The target was bacteriophage lambda head decoration protein D, in a version from Hyphomicrobiales, possibly a single domain of it. The site combined a largely nonpolar helical surface with neighbouring loops and a few charged side chains. Every structure and binding effect described here was computed, and none was measured.

Target sequence: MTVFKDGPRTAEYLISEAGGHRSRETGALAAGIVGELPPGSVLGKVTVGGAFKLYNPTANDGSEVVARILFEGGGAGDVRTMTARDSEVKASKLTWFAGATANQIATGVAALAALGIIVR

The starting minibinder, two helices joined by a loop, was the first baseline: SMMMLEEEERELDRFFRDQMALWRRRLRKGEYGEMTPEGLLEFMRQLKENYEAMKRRILERMRALQ

This is the structural model for those sequences.
């Protein structure tokens, strides 16, 4: 049975990026993720082990620091391409952690800018 | 309501305080992740500017209710 899916598509958040894919890195999604994170998920890096999960500025495991944007959808343990730097992205196509306030999103946007990822 | 604005202000103040403490510590330890030192300082400046703008808006809305 074929199901038509609405939602973010691979790379849909991306407006532009540095040539030769220098803006991208690969990384592993954290083991504890439930379900699938969509493309455009804003991620932080867990210090122990270096896996990635949704950025949450109130965490204390390293994921309170913005590190990447998920390029392609994935779940627990998947190795995926991620935007790491030097790109321009669509604000409307980013996925933030559940319950993020406008202030927390603005903070995440500023942190992305500090990585060279400009949100429009 | 005034109660909702007071809660919003407390949450804004706490978040700003916690974020500044986090990033002052990371700056002191040289733990910038993939930010440059200049990028981190600019981020912290932007964090403060965002806080001040949001705080001003909340206070103006509170004043309008009194």
């Amino acid at each position: 049975m074929t199901v038509f899916k609405d939602g973010p598509r691979t790379a849909e958040y991306l407006i532009s990026e540095a040539g030769g894919h220098r803006s991208r890195e690969t990384g592993a999604l954290a083991a504890g993720i439930v379900g699938e994170l969509p493309p455009g998920s804003v991620l932080g890096k867990v210090t122990v082990g270096g896996a990635f999960k949704l950025y949450n500025p109130t965490a204390n495991d390293g994921s309170e620091v913005v590190a990447r944007i998920l390029f392609e959808g994935g779940g627990a343990g998947d190795v995926r391409t991620m935007t790491a730097r030097d790109s321009e992205v669509k604000a409307s196509k980013l996925t933030w952690f559940a319950g993020a306030t406008a202030n927390q999103i603005a903070t995440g946007v500023a942190a992305l800018a500090a990585l060279g990822i400009i949100v429009r | 309501s005034m109660m909702m604005l007071e809660e919003e202000e407390r949450e804004l103040d706490r978040f700003f305080r916690d974020q500044m403490a986090l990033w002052r510590r990371r700056l002191r330890k040289g733990e910038y992740g993939e930010m440059t030192p200049e990028g981190l300082l600019e981020f912290m400046r932007q964090l403060k500017e965002n806080y001040e703008a949001m705080k001003r808006r909340i206070l103006e809305r509170m004043r309008a209710l009194q």

## Variant 1: F15L, E34M, L47M

In the binder, F15 on helix 1 lay against target P57, N103, Q104 and T107, loop residue E34 formed salt bridges with target R68 and R85, and L47 on helix 2 met target T107. Adding F15L, E34M and L47M was predicted to make binding far weaker. No reliable pose emerged. Losing the ring or the charge could have mattered, but the mutations were not separated.

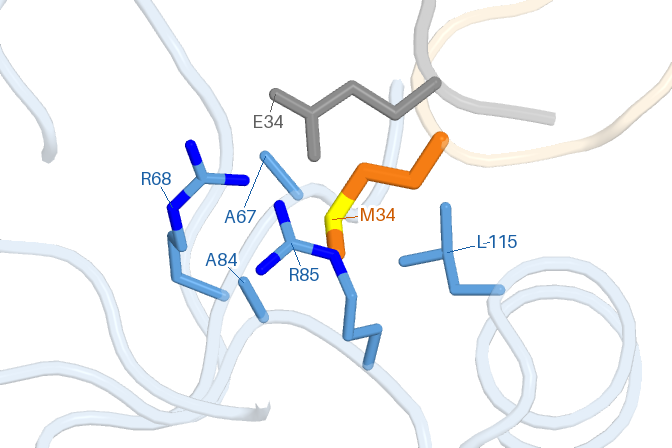
E34M near target R68, R85 and L115, with the old side chain gray, the new one orange and target residues blue. Each close-up shows one of several predicted models, with close polar atoms joined by dashes; a bond that most other predictions lack is treated as absent in the text.

## Variant 2: F43K, N50D

On helix 2, F43 covered target T107, A110 and A111, while N50 grazed target A106. The F43K and N50D substitutions sharply reduced predicted affinity. The binder could not be placed with confidence, perhaps because charges sat poorly against this uncharged surface.

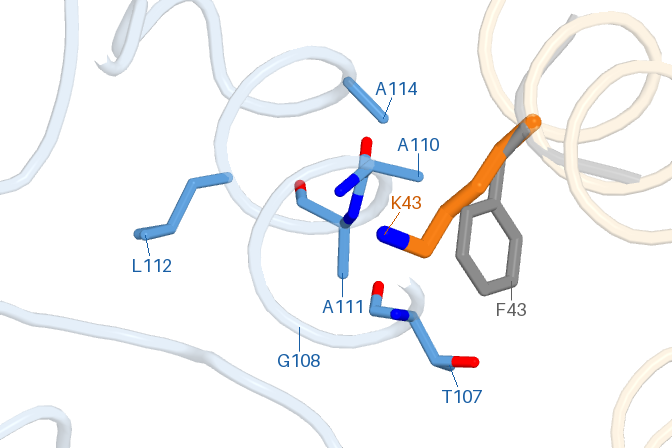
F43K beside target T107, A110 and A111.

## Variant 3: F43I

Here isoleucine replaced the ring over target T107, A110 and A111. Owing to F43I, the modelled complex weakened greatly. Its pose was uncertain, suggesting that in this background a smaller hydrophobic side chain covered the patch inadequately.

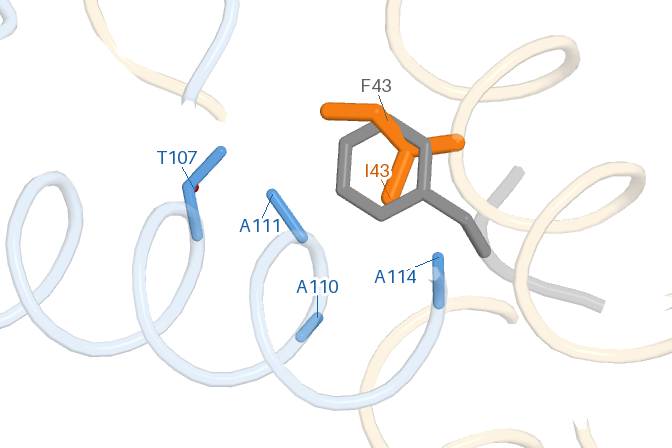
F43I with target T107, A110, A111 and A114.

## Variant 4: F15T

Binder F15 spanned the target's loop at P57 and its helix at N103, Q104 and T107. The F15T mutant was expected to bind far less avidly than the baseline. No dependable pose was found, and threonine was probably too short to bridge the two.

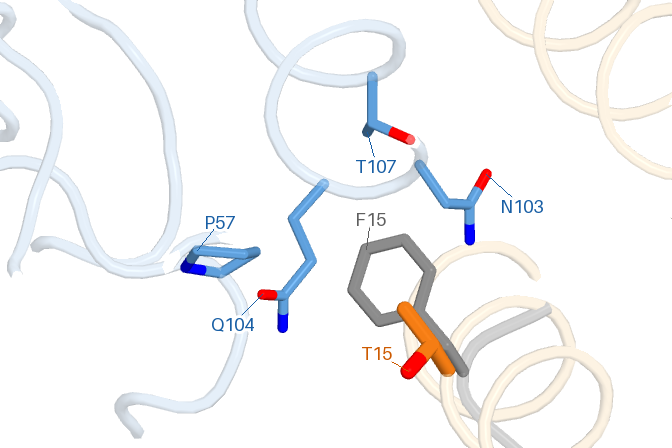
F15T among target P57, N103, Q104 and T107.

## Variant 5: D18K, T36S

Neither D18 on helix 1 nor T36 in the binder's loop had a persistent target contact. On this prediction, D18K and T36S would make binding stronger, and the variant became the baseline. Neither new residue gained a steady partner, while binder R26 loosened from target V65 and binder E34 lost its bridge to target R85. The contacts did not explain the gain.

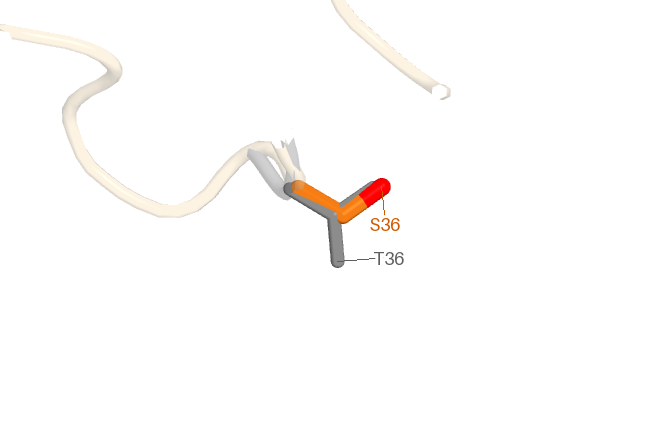
T36S, with no target residue near enough to draw.

## Variant 6: E11N, L40V, F43I

Binder E11 on helix 1 and L40 on helix 2 made no lasting target contact, whereas F43 rested on target T107, A110 and A111. Benchmarked against the new baseline, the E11N, L40V and F43I variant ranked far lower for predicted binding. Its placement was unreliable, echoing F43I alone, though the other mutations may have contributed.

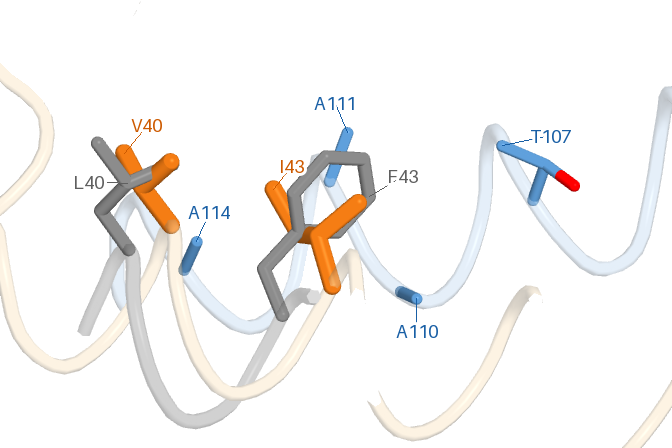
F43I and L40V, with target T107, A110, A111 and A114.

## Variant 7: F15M, E34K

Binder F15 still bridged target P57 and the helix, and E34 paired with target R68. Adding F15M and E34K was expected to make binding much weaker. No convincing pose remained. Methionine lacked the ring's flat face and lysine could have repelled R68, so either was a plausible cause.

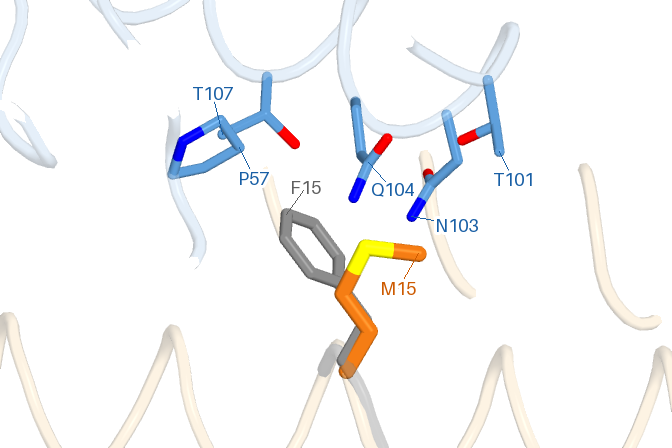
F15M near target P57, N103, Q104 and T107.

## Variant 8: E11N, N50F

Binder E11 had no steady partner, and N50 brushed target N103 and A106. The E11N and N50F substitutions greatly reduced computed affinity. The pose was unresolved. Phenylalanine may have crowded the target helix, although it was not tested alone.

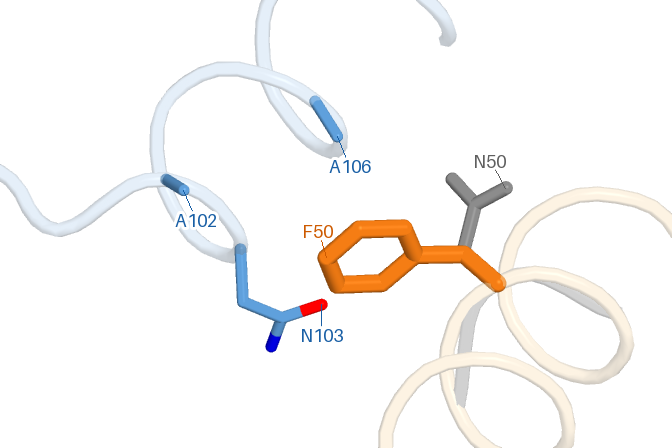
N50F facing target A102, N103 and A106.

## Variant 9: R26M

On helix 1, R26 only skimmed target E64 and V65. Owing to R26M, the predicted complex weakened markedly. Yet M26 settled against V65, and binder E34 regained target R85. Removing a positive charge near E64 might have cost something here, but the contacts offered no clear explanation.

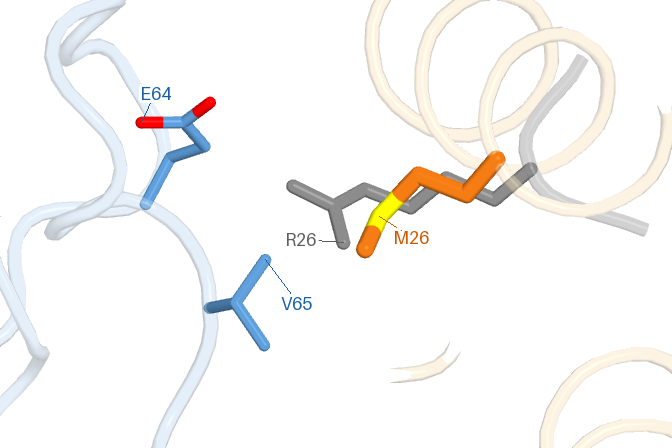
R26M beside target E64 and V65.

## Variant 10: F43I, N50F

Binder F43 covered target T107, A110 and A111, and N50 lightly met target N103 and A106. The F43I and N50F mutant was predicted to bind much less avidly than the baseline. With no trustworthy pose, nothing suggested that a ring at position 50 could replace the one removed from 43.

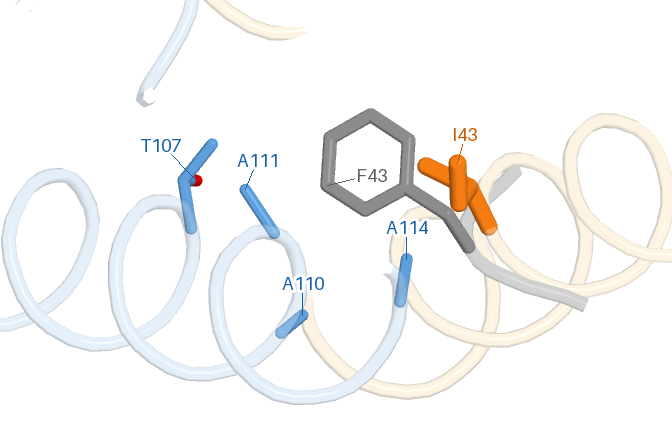
F43I over target T107, A110, A111 and A114.

## Variant 11: L22I, M35I

Binder L22 on helix 1 grazed target E64, and M35 in the loop lay on target A111 and A114. On this prediction, L22I and M35I would make binding far weaker. I22 brushed E64 and V65, I35 traded A111 for target L115, and binder R26 returned to V65. The shorter, branched I35 may have fitted less well, but its effect was not isolated.

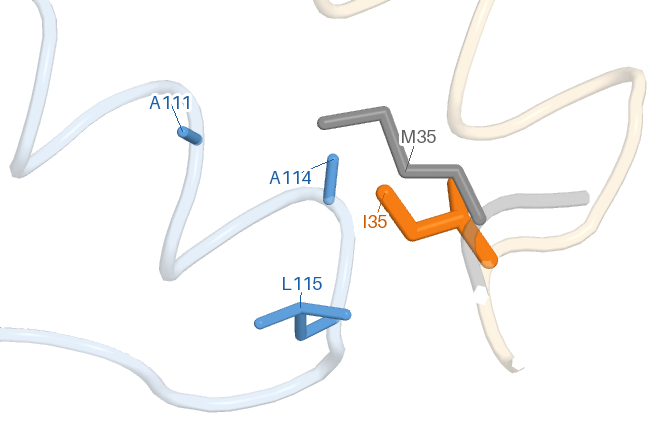
M35I with target A111, A114 and L115.

## Variant 12: R17E, F43I, N50F

R17 on helix 1 had no regular target contact, while binder F43 and N50 faced the target helix. Against the baseline, the R17E, F43I and N50F variant ranked far lower for computed binding. The pose was again uncertain, so reversing the charge at 17 did not rescue the pair.

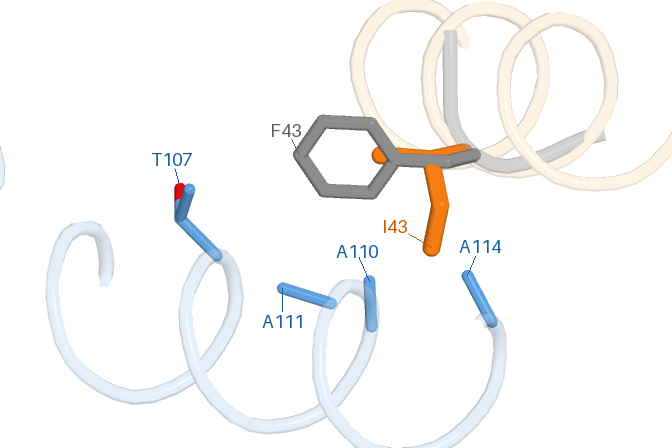
F43I alongside target T107, A110, A111 and A114.

## Variant 13: E11N, N50F, E60A

Binder E11 and E60, the latter on helix 2, lacked steady partners, and N50 skimmed target N103 and A106. Adding E11N, N50F and E60A was predicted to make binding much weaker. No firm pose appeared, as with E11N and N50F before, and crowding at 50 remained a possible reason.

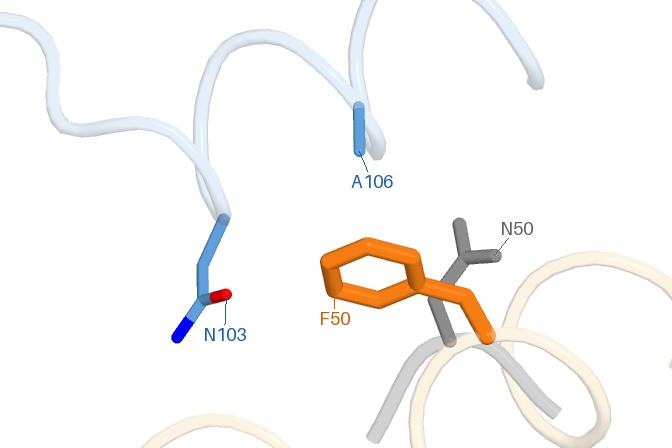
N50F next to target N103 and A106.

## Variant 14: R26M, N50F, L65A

Binder R26 brushed target E64 and V65, N50 brushed target N103 and A106, and L65, ending helix 2, had no lasting contact. The R26M, N50F and L65A substitutions steeply reduced predicted affinity. The binder had no well-defined placement. Since R26M alone had retained one, N50F or L65A probably added a further penalty.

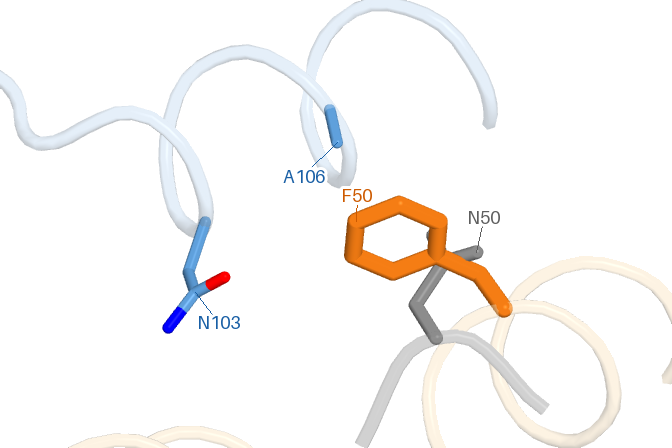
N50F opposite target N103 and A106.

## Variant 15: Q19R

On helix 1, Q19 hydrogen-bonded to the backbone of target P57. Owing to Q19R, the modelled complex weakened severely. No credible pose emerged, and the longer, charged arginine may not have fitted against that loop.

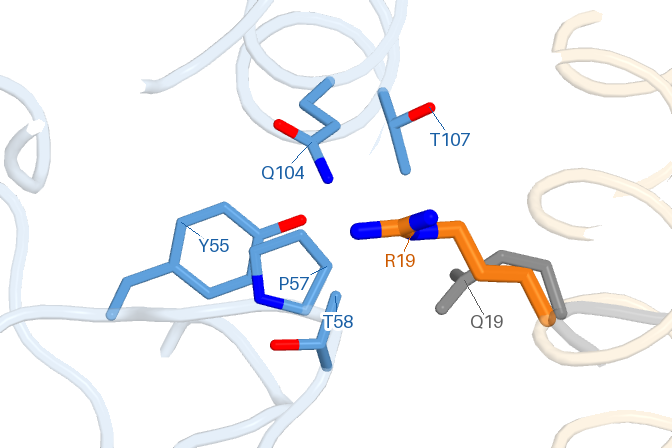
Q19R near target Y55, P57 and T58.

## Variant 16: R26M, F43I, E52R

Binder R26 skimmed target E64 and V65, F43 covered target T107, A110 and A111, and E52 on helix 2 had no steady partner. The R26M, F43I and E52R mutant was predicted to bind more avidly than the baseline, and replaced it.

M26 met V65, and I43 held A110 and A111 but not T107. Binder L22 gained V65, M35 gained target L115 and E34 recovered target R85. Meanwhile binder L12, Q19 and Q46 lost their holds on target N103, P57 and A110, respectively. R26M and F43I had each fared badly alone, so the combination may have allowed a slightly different seating. R52 made no steady contact, and its contribution was not isolated.

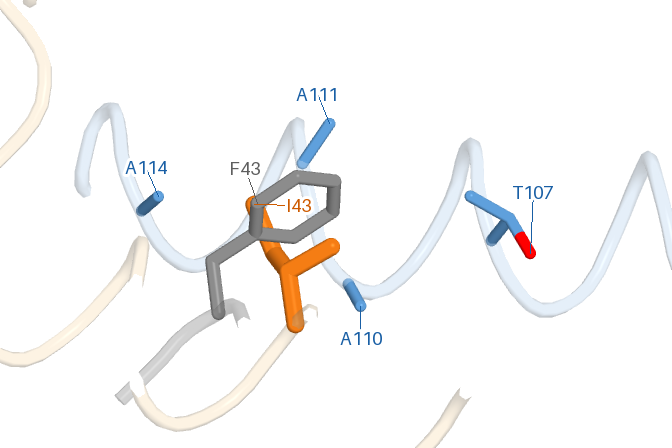
F43I against target T107, A110, A111 and A114.

## Variant 17: Q46L

On helix 2, Q46 now only grazed target A106 and A110. On this prediction, Q46L would make binding stronger, and it was kept. L46 rested against A106, probably because leucine suited an alanine methyl group better than a polar amide did.

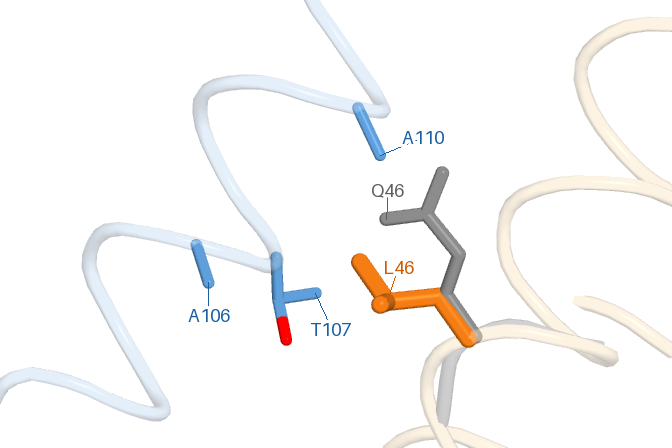
Q46L beside target A106, T107 and A110.

## The final design

Variant 17 was the best overall, carrying D18K, R26M, T36S, F43I, Q46L and E52R. Its predicted binding ranked far above the start, with a confidently modelled interface.

Final sequence: SMMMLEEEERELDRFFRKQMALWRRMLRKGEYGEMSPEGLLEIMRLLKENYRAMKRRILERMRALQ

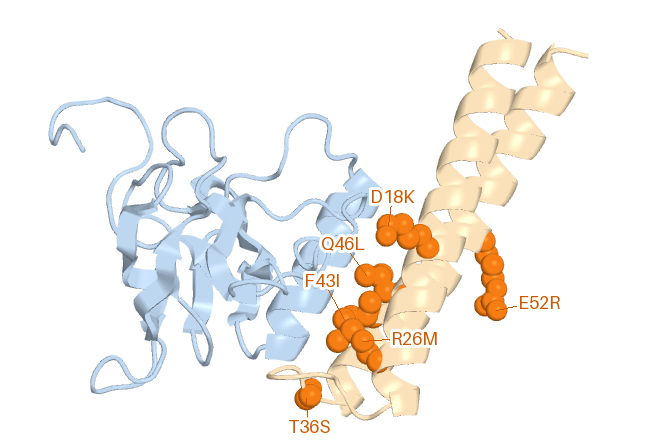
The final complex, with the target pale blue, the binder pale orange and side chains differing from the start as orange spheres.

In this model, binder K18 lay against target T58 and hydrogen-bonded to N60 and the A59 backbone. Binder S36 shared a backbone hydrogen bond with target A114. Neither residue had shown steady contacts when introduced.

## What the target wants

The predictions favored hydrophobic cover along the target helix: binder M54 on N103, L46 on A106, L47 on T107, I43 on A110 and A111, and M35 on A111, A114 and L115. They also favored phenylalanine at 15, spanning target P57 and the helix, with L22 on target V65. The modelled polar contacts called for an acid at 34 facing target R68 and R85, lysine at 18 by the T58 to N60 loop, and a small amide at 50 hydrogen-bonded to target N103.

The predictions argued against threonine at 15 and arginine at 19. Charges at 43 or 50, a ring at 50 and replacements at 34 or 35 also fared poorly, though only in combinations. Context mattered: F43I and R26M were favored only when introduced together with E52R.